Biochemist: Our target is a threonyl-tRNA synthetase editing domain-containing protein, possibly shown as just one domain of it. Here are the two sequences.
Target: MRALILHANKFVTKVVRNSNKPFGIEPETVNEPVQEMNECIVAFFTVEKSDSENELEKLYSEIAKASKETGTKNLMISPFVHLSNNIAEPKKAKEFYEKMMKKFKDSEYVVDSSPFGYHKSLLLDVKGHPTSFRYREFNSGSK
Starting binder, a 63-residue minibinder: MRITRKFTAKDNSPELFMEVIRVMEEQMSKGDVKSIKIEVYYENDDIYVTLIIDLKEKPDSLQ

The predicted pose of the binder on its target:
Amino acid sequence: MRALILHANKFVTKVVRNSNKPFGIEPETVNEPVQEMNECIVAFFTVEKSDSENELEKLYSEIAKASKETGTKNLMISPFVHLSNNIAEPKKAKEFYEKMMKKFKDSEYVVDSSPFGYHKSLLLDVKGHPTSFRYREFNSGSK
Amino acid sequence: MRITRKFTAKDNSPELFMEVIRVMEEQMSKGDVKSIKIEVYYENDDIYVTLIIDLKEKPDSLQ
């Protein structure tokens, strides 16, 4: 699993058009043209073929750590296929995404999700402090 | 001071975003970043990424 975890002043997405499934991502159901969150942790993650519940728990722990260190409980969870050439099958990626969402929603967080695809534009305003940027590779590095 | 970096790829390639991450990580490690704005969009099946990096003032300048 690969993840980019950012502390942002603002996250904004806009639906540009309906999409085909370019890398096995399930097509997004379009309900809103603009989605935004202020003062948030933004987590982009790519589920890989060999990922297990262990990698999912590591991702949860890193996001929770980012929330604690930055003082925000606002989370934007964004499944994202652009971090790996070894992406999991769509069903597995969807299951991991749904487990992640449930885990945060059952806790003290204010959680939203924005699966990224070529039918969306993205604008982020990332803060400049030392803990505002985290890139992680689980399963490809040492424990 | 402001640095602008632009990235594009013809197809959906993780190499593009790994390069974006590398540039961000390098600049963040210097400790001089005020903020980074990231814009991502598709045009004609190409993906475009723009980084706008705003830097802090130099601490050695006494004016």
How does this design sit before anything changes?

Structural biologist: One caution first: the structures are predicted, and the calls on binding are computed from those predicted interfaces, so nothing here is measured. In the model, the binder uses helix 1 and strand 2. On the helix, Pro14 meets target residues Leu83, Ser84 and Asn85, Phe17 meets Phe80 and His82, and Ile21 sits among Leu4, Phe133 and Tyr135. Strand 2 pairs backbone to backbone with the target: Lys34 with Gly128, Ile36 with Val126, Ile38 with Leu124, Val40 with Leu122. Further along, Tyr42 hydrogen-bonds to His82.

Biochemist: Step one has three mutations: proline 14 to glutamate, lysine 34 to arginine and valine 40 to glutamate. Besides its backbone pairing, Val40 rests on the target's Phe116 and Leu122. What happens?

Structural biologist: The variant is predicted to bind worse, so the working design stays as it was. Glu14 does gain a salt bridge with Arg2 of the target, and Arg34 keeps its backbone bond. Glu40, however, loses Phe116. A charge in that greasy spot is a plausible cost, though the three mutations aren't separated.

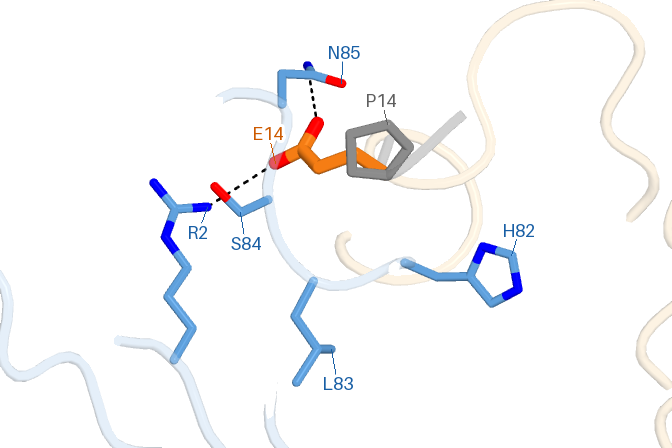
Close-up of proline 14 to glutamate, old side chain gray and new one orange, with target residues Arg2, His82, Leu83, Ser84 and Asn85 in blue. The close-ups each come from a single predicted structure, whose polar contacts are dashed; a bond that most other predictions lack is treated as absent in the text.

Biochemist: Step two is glutamate 15 to glutamine, isoleucine 21 to lysine and isoleucine 36 to leucine. Glu15 hydrogen-bonds to Asn85, and Ile21 has its greasy pocket. Does the trio help?

Structural biologist: No, it falls far behind in the prediction, and none of it is kept. Gln15 has no lasting contact, Lys21 loses Leu4, and Leu36 keeps its pairing while touching Val126. Lysine's charge probably suits the oily surroundings of position 21 poorly, but the mutations came together.

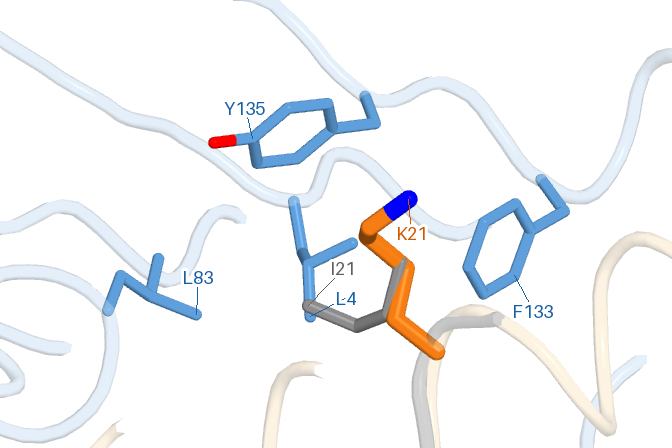
Close-up of isoleucine 21 to lysine, with target residues Leu4, Leu83, Phe133 and Tyr135.

Biochemist: Step three brings in three tyrosines, replacing phenylalanine 17, methionine 28 and isoleucine 38. Met28 touches Gly128 and Phe133, while Ile38 lies against Leu124 and Val126. Is the aromatic set an improvement?

Structural biologist: The model sees essentially no difference, so the working design is unchanged. Tyr17 keeps Phe80 and His82. Tyr28's side chain hydrogen-bonds to the backbone of Lys127, and Tyr38 trades Val126 for Leu122. Meanwhile Tyr42 loses its bond to His82, so gains and losses may cancel.

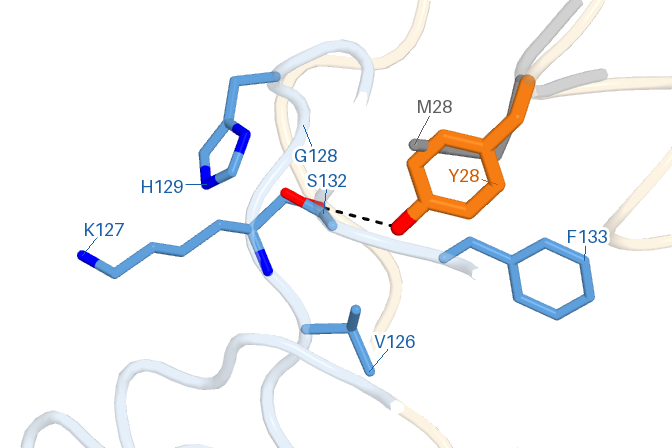
Close-up of methionine 28 to tyrosine, with target residues Val126, Lys127, Gly128, His129, Ser132 and Phe133.

Biochemist: In step four, methionine 24 becomes leucine and methionine 28 becomes arginine. Both methionines lean on Phe133. How does the pair fare?

Structural biologist: It comes out level with the working design and isn't carried forward. Leu24 keeps Phe133. Arg28's side chain hydrogen-bonds to the backbone of Pro130 and Phe133, but contacts made by Glu15, Val33 and Lys37 disappear. The new polar bonds may simply offset those losses.

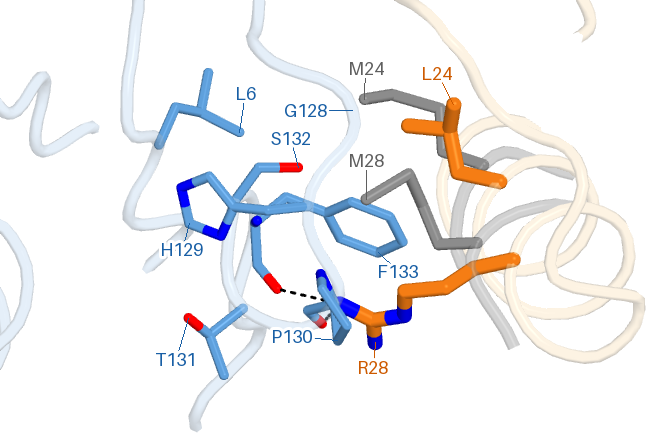
Close-up of methionine 28 to arginine and methionine 24 to leucine, with target residues Leu6, Gly128, His129, Pro130, Thr131, Ser132 and Phe133.

Biochemist: Step five works in the middle of strand 2: isoleucine 36 to lysine and isoleucine 38 to threonine. Both pair through their backbones, and Ile38 also covers Leu124 and Val126. Can the strand take more polar side chains?

Structural biologist: This pair is much less likely to bind, by the model, and is dropped. The prediction no longer places the binder reliably, so there are no new contacts to interpret. Swapping two greasy residues for polar ones probably weakens the strand's hold, but we can't say which matters more.

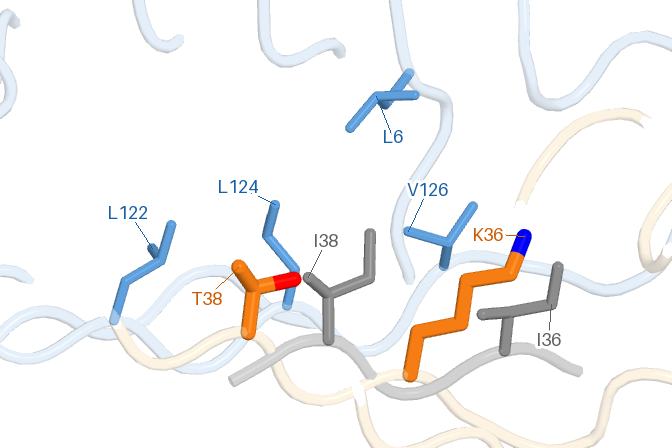
Close-up of isoleucine 38 to threonine and isoleucine 36 to lysine, with target residues Leu6, Leu122, Leu124 and Val126.

Biochemist: Step six looks gentler: glutamate 25 to aspartate, valine 33 to isoleucine and isoleucine 38 to leucine. Glu25 touches Phe133 and Val33 touches Gly128. Do such close relatives pass?

Structural biologist: They are predicted to diminish binding sharply, so the working design stands. Asp25 and Ile33 keep their contacts, while Leu38 keeps Leu124 but not Val126. Elsewhere, Lys34 loses its backbone bond to Gly128. That lost pairing may contribute, though the contacts don't reveal which mutation causes it.

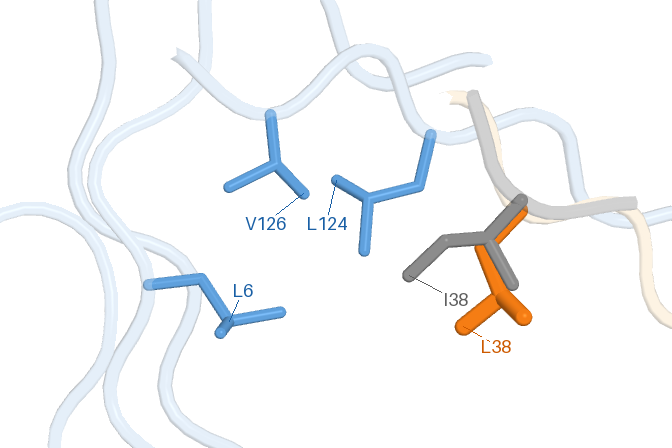
Close-up of isoleucine 38 to leucine, with target residues Leu6, Leu124 and Val126.

Biochemist: Step seven is methionine 28 to lysine with tyrosine 42 to leucine. Tyr42 bonds to His82 and rests on Phe116, Gly117 and Tyr118. What does the prediction say?

Structural biologist: It can't tell the two designs apart, and the working design stays. Lys28's side chain hydrogen-bonds to the backbone of Phe133 and touches Pro130. Leu42 keeps only Phe116 from the old set, but its backbone now pairs with Lys120. Those new bonds may make up for the lost tyrosine contacts.

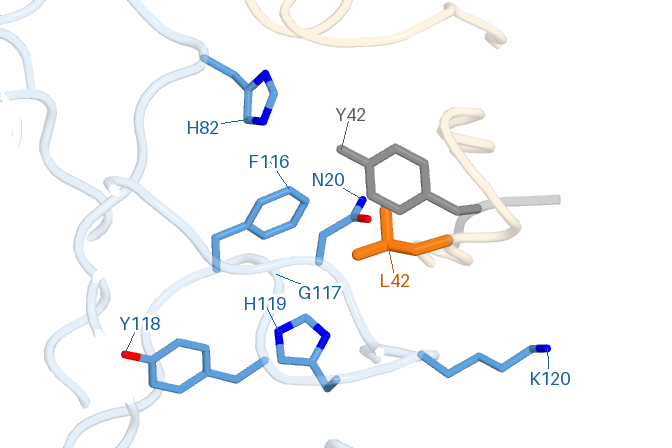
Close-up of tyrosine 42 to leucine, with target residues Asn20, His82, Phe116, Gly117, Tyr118, His119 and Lys120.

Biochemist: Step eight changes isoleucine 36 to methionine, valine 40 to lysine and tyrosine 42 to isoleucine. The old residues pair with Val126, cover Phe116 and Leu122, and bond to His82, respectively. Better or worse?

Structural biologist: The combination is predicted to bind worse, and nothing is kept. Met36 gains side-chain contact with Val126. Lys40 retains Leu122 but loses Phe116, and Ile42 touches only His119. A charge at position 40 and a lost tyrosine bond are both reasonable suspects.

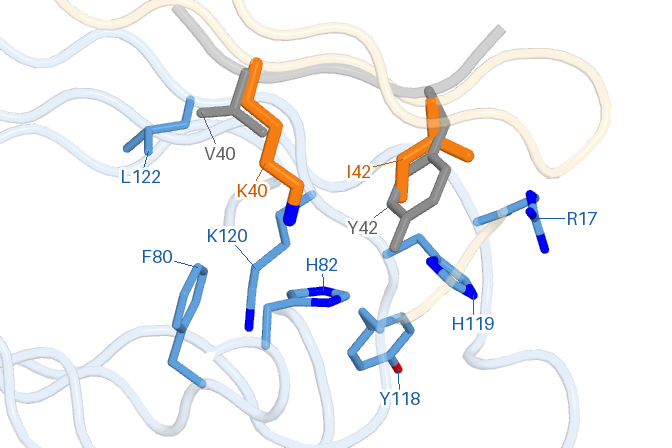
Close-up of valine 40 to lysine and tyrosine 42 to isoleucine, with target residues Arg17, Phe80, His82, Tyr118, His119, Lys120 and Leu122.

Biochemist: Step nine moves to the start of helix 1: serine 13 to isoleucine and proline 14 to valine. Ser13 has no lasting contact, and Pro14 touches Leu83, Ser84 and Asn85. Does this pair change the picture?

Structural biologist: Yes, it comes out ahead in the prediction, so Ile13 and Val14 join the working design. Ile13 now rests on His82, and Val14 adds His82 to its three old neighbors. Hydrogen bonds from Asn12 and Glu15 are lost, so the added greasy contact probably outweighs them. The pair shares the credit.

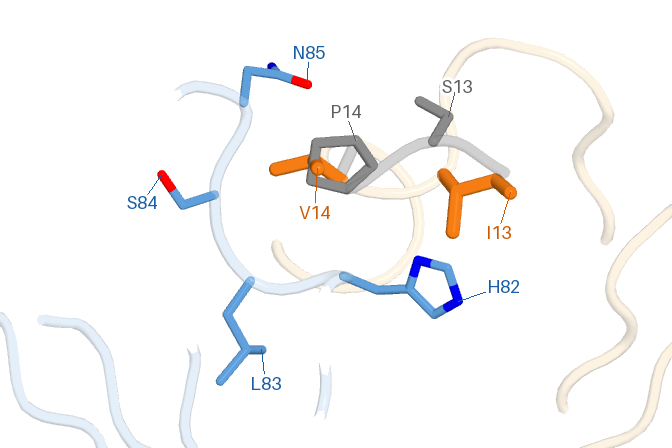
Close-up of proline 14 to valine and serine 13 to isoleucine, with target residues His82, Leu83, Ser84 and Asn85.

Biochemist: On that new background, step ten tries isoleucine 36 to phenylalanine and lysine 37 to tyrosine. Ile36 pairs with Val126, and Lys37 lies against Asp125. Do larger aromatics add anything?

Structural biologist: Not noticeably; predicted binding holds steady and the mutations are left out. Phe36 keeps the pairing and covers Val126, while Tyr37 still touches Asp125. But Ile38 gives up Val126 and Met28 gives up Phe133, so contact may only be changing hands.

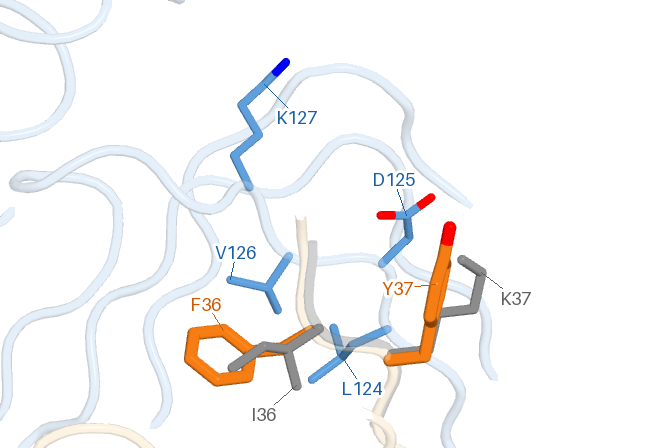
Close-up of isoleucine 36 to phenylalanine and lysine 37 to tyrosine, with target residues Leu124, Asp125, Val126 and Lys127.

Biochemist: Step eleven combines methionine 18 to arginine, serine 35 to asparagine and isoleucine 38 to valine. Met18 touches Leu83 and Tyr135, Ser35 makes only faint contact, and Ile38 covers Leu124 and Val126. Where does that land?

Structural biologist: It is more likely to bind, by the model, and all three mutations are carried forward. Asn35 gains a hydrogen bond to Asp125, a sensible polar match. Val38 keeps its pairing and Leu124. Arg18 sits near the target's Arg2, and like charges repel, so that contact doesn't explain the gain. No single mutation can be credited.

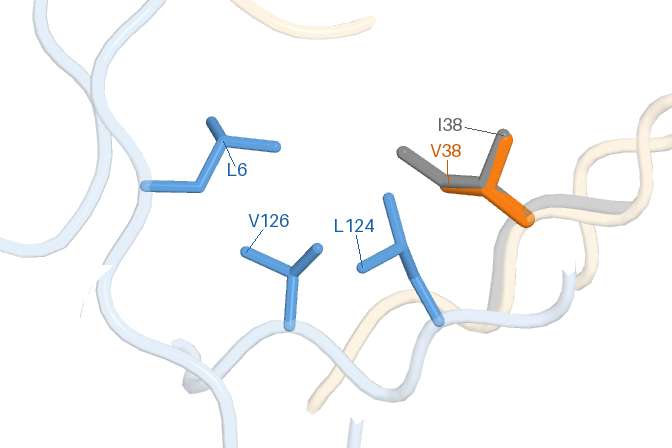
Close-up of isoleucine 38 to valine, with target residues Leu6, Leu124 and Val126.

Biochemist: Step twelve trims: glutamate 25 to glycine, valine 33 to alanine and isoleucine 52 to threonine. The first two touch Phe133 and Gly128, and Ile52 has no lasting contact. Are those side chains needed?

Structural biologist: The result is a draw, so the working design keeps its larger residues. Gly25 and Ala33 hardly reach the target, and Thr52 stays clear of it. The side chains at 25 and 33 may add little, though new contacts from Ile21, Met28 and Asn35 could be compensating.

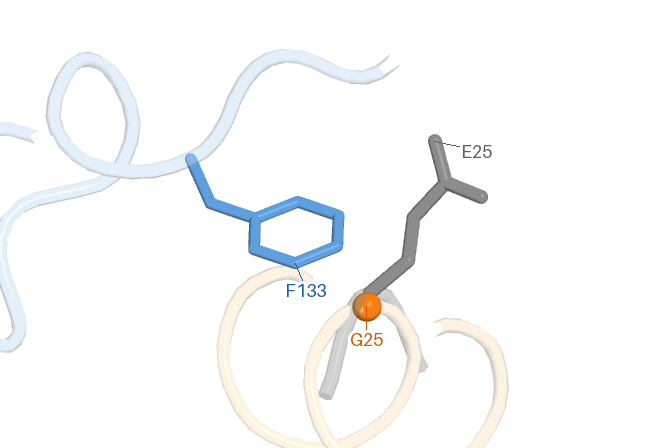
Close-up of glutamate 25 to glycine, with target residue Phe133.

Biochemist: Step thirteen is lysine 37 to leucine and glutamate 39 to tyrosine. Lys37 touches Asp125, and Glu39 touches Leu123. Does losing both charges matter?

Structural biologist: Apparently not: the model rates the variant on a par with the working design, which stays. Leu37 and Tyr39 touch the same residues as before. With the contacts conserved, the lost charges seem to carry little weight here.

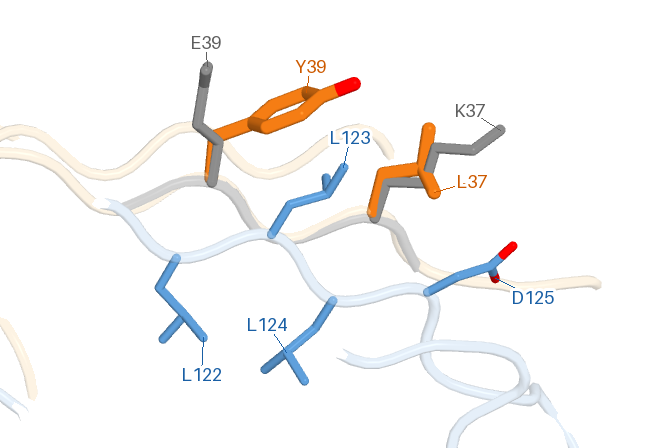
Close-up of lysine 37 to leucine and glutamate 39 to tyrosine, with target residues Leu122, Leu123, Leu124 and Asp125.

Biochemist: Step fourteen is tyrosine 41 to phenylalanine and aspartate 60 to serine. Tyr41 lies against Ser121, while Asp60 is away from the interface. Is the tyrosine hydroxyl important?

Structural biologist: Predicted binding doesn't move, and neither mutation is adopted. Phe41 still touches Ser121, and Ser60 remains out of contact. The aromatic ring probably supplies most of what position 41 offers.

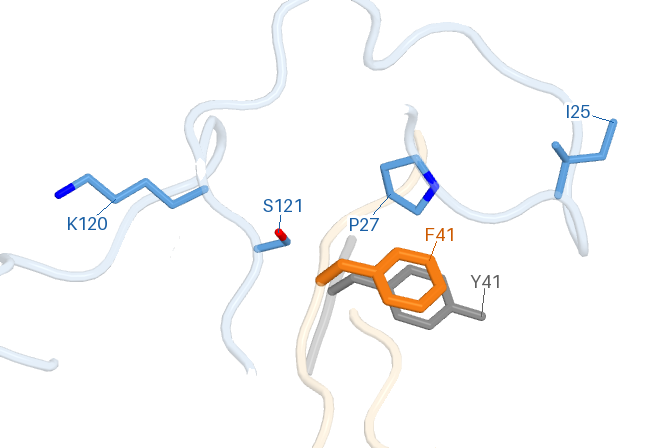
Close-up of tyrosine 41 to phenylalanine, with target residues Ile25, Pro27, Lys120 and Ser121.

Biochemist: Step fifteen has valine 14 to phenylalanine, lysine 34 to alanine and valine 40 to tryptophan. Val14 now touches His82, Ser84 and Asn85, and Val40 still covers Phe116 and Leu122. Is there room for bulk?

Structural biologist: The larger set comes out behind in the prediction and is discarded. Phe14 swaps His82 for Leu83, and Ala34 keeps its pairing. Trp40 reaches Phe44 and Phe80 but leaves Phe116, while Tyr42 also loses Phe116 and Gly117. Tryptophan's size may disturb its neighbors, though Phe14 could share the blame.

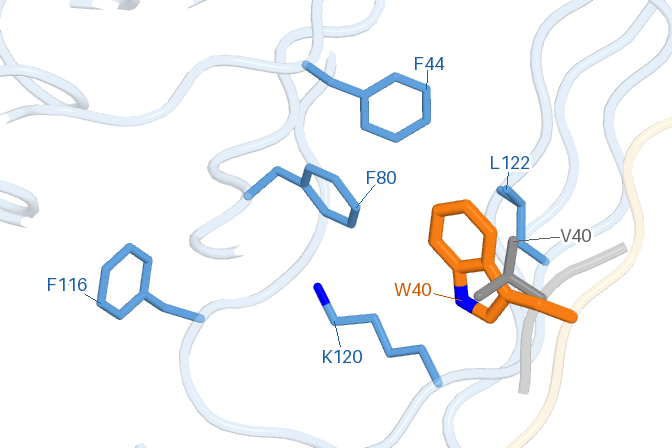
Close-up of valine 40 to tryptophan, with target residues Phe44, Phe80, Phe116, Lys120 and Leu122.

Biochemist: Step sixteen puts proline at glutamate 25 and valine at isoleucine 47. Glu25 touches Phe133, and Ile47 only grazes His82 and Phe116. What follows?

Structural biologist: The pair is predicted to bind worse, so the working design holds. Pro25 still touches Phe133, so a lost contact there isn't the answer. Proline tends to disrupt helices, which may be the trouble. Val47 loses its faint contacts, and Val38 no longer covers Leu124.

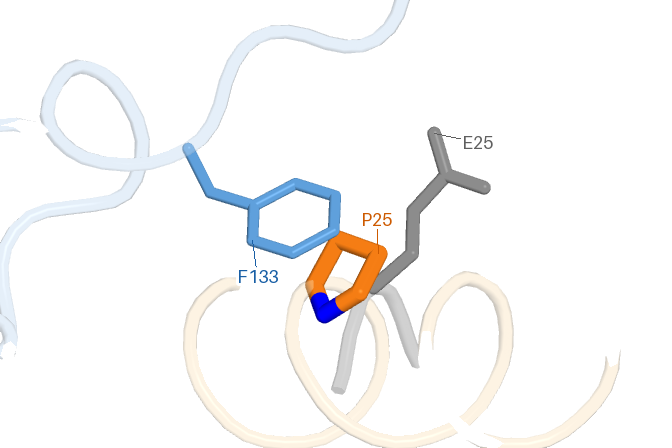
Close-up of glutamate 25 to proline, with target residue Phe133.

Biochemist: Step seventeen shortens side chains along strand 2: valine 38 to alanine, glutamate 39 to aspartate and tyrosine 42 to leucine. They start out against Leu124, against Leu123, and bonded to His82 over Phe116, Gly117 and Tyr118. Can the strand spare that bulk?

Structural biologist: By the model, no: binding is much less likely, and all three are rejected. Ala38 pairs but no longer covers Leu124, Asp39 keeps Leu123, and Leu42 retains only Phe116. Lost side-chain contact is the likely theme, though the shares can't be separated.

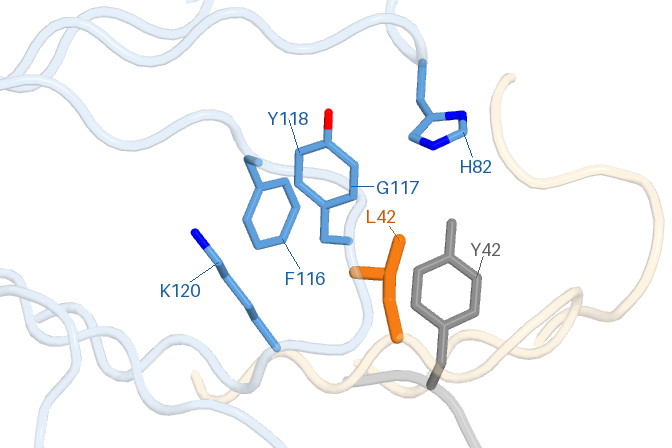
Close-up of tyrosine 42 to leucine, with target residues His82, Phe116, Gly117, Tyr118 and Lys120.

Biochemist: Step eighteen joins lysine 37 to leucine, glutamate 39 to arginine and tyrosine 41 to phenylalanine. These touch Asp125, Leu123 and Ser121. Does the set shift anything?

Structural biologist: Hardly; it is predicted to bind about as well as the working design, which remains in place. All three replacements keep their predecessors' contacts, and Ile21 regains Leu4. These positions seem tolerant as long as contact is preserved.

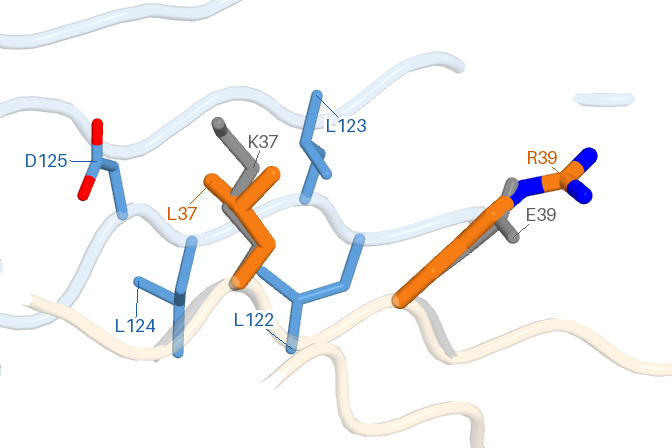
Close-up of lysine 37 to leucine and glutamate 39 to arginine, with target residues Leu122, Leu123, Leu124 and Asp125.

Biochemist: So which design finishes on top?

Structural biologist: The one from step eleven, carrying Ile13, Val14, Arg18, Asn35 and Val38. It is predicted to bind better than the starting design.
Final binder: MRITRKFTAKDNIVELFREVIRVMEEQMSKGDVKNIKVEVYYENDDIYVTLIIDLKEKPDSLQ

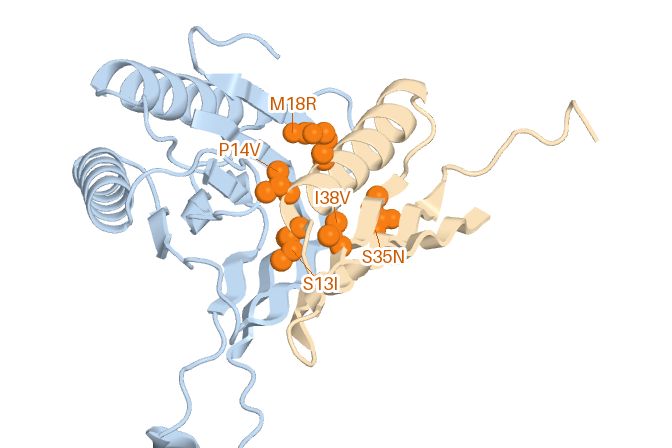
The whole final complex, with the target pale blue, the binder pale orange and the side chains that differ from the start as orange spheres.

Biochemist: What does this target want from a binder?

Structural biologist: The predictions favor a strand paired with target residues 122 to 128, backed by a greasy helix face. Pairing alone isn't enough, since several weaker variants keep it. At position 40, valine is favored; glutamate, lysine and tryptophan all appear in losing sets. At 38, valine belongs to a winning set and tyrosine is tolerated, while leucine, threonine and alanine appear only in steep losses. At 36, isoleucine stays and phenylalanine is tolerated.

On the helix, the predictions favor isoleucine 13 and valine 14 near His82, and a greasy residue at 21 beside Phe133 and Tyr135. Tyrosine at 42 looks the safest choice, although leucine there is neutral once. Asparagine 35 offers a polar partner for Asp125.

Biochemist: And where is there freedom, or danger?

Structural biologist: Position 28 accepts tyrosine, arginine or lysine without a predicted change; 37 and 41 also accept the swaps tried, and 39 takes tyrosine or arginine. The predictions advise against charge at 21 or 40, tryptophan at 40 and proline at 25. Most of these mutations travel in groups, so each lesson is a lead to test singly.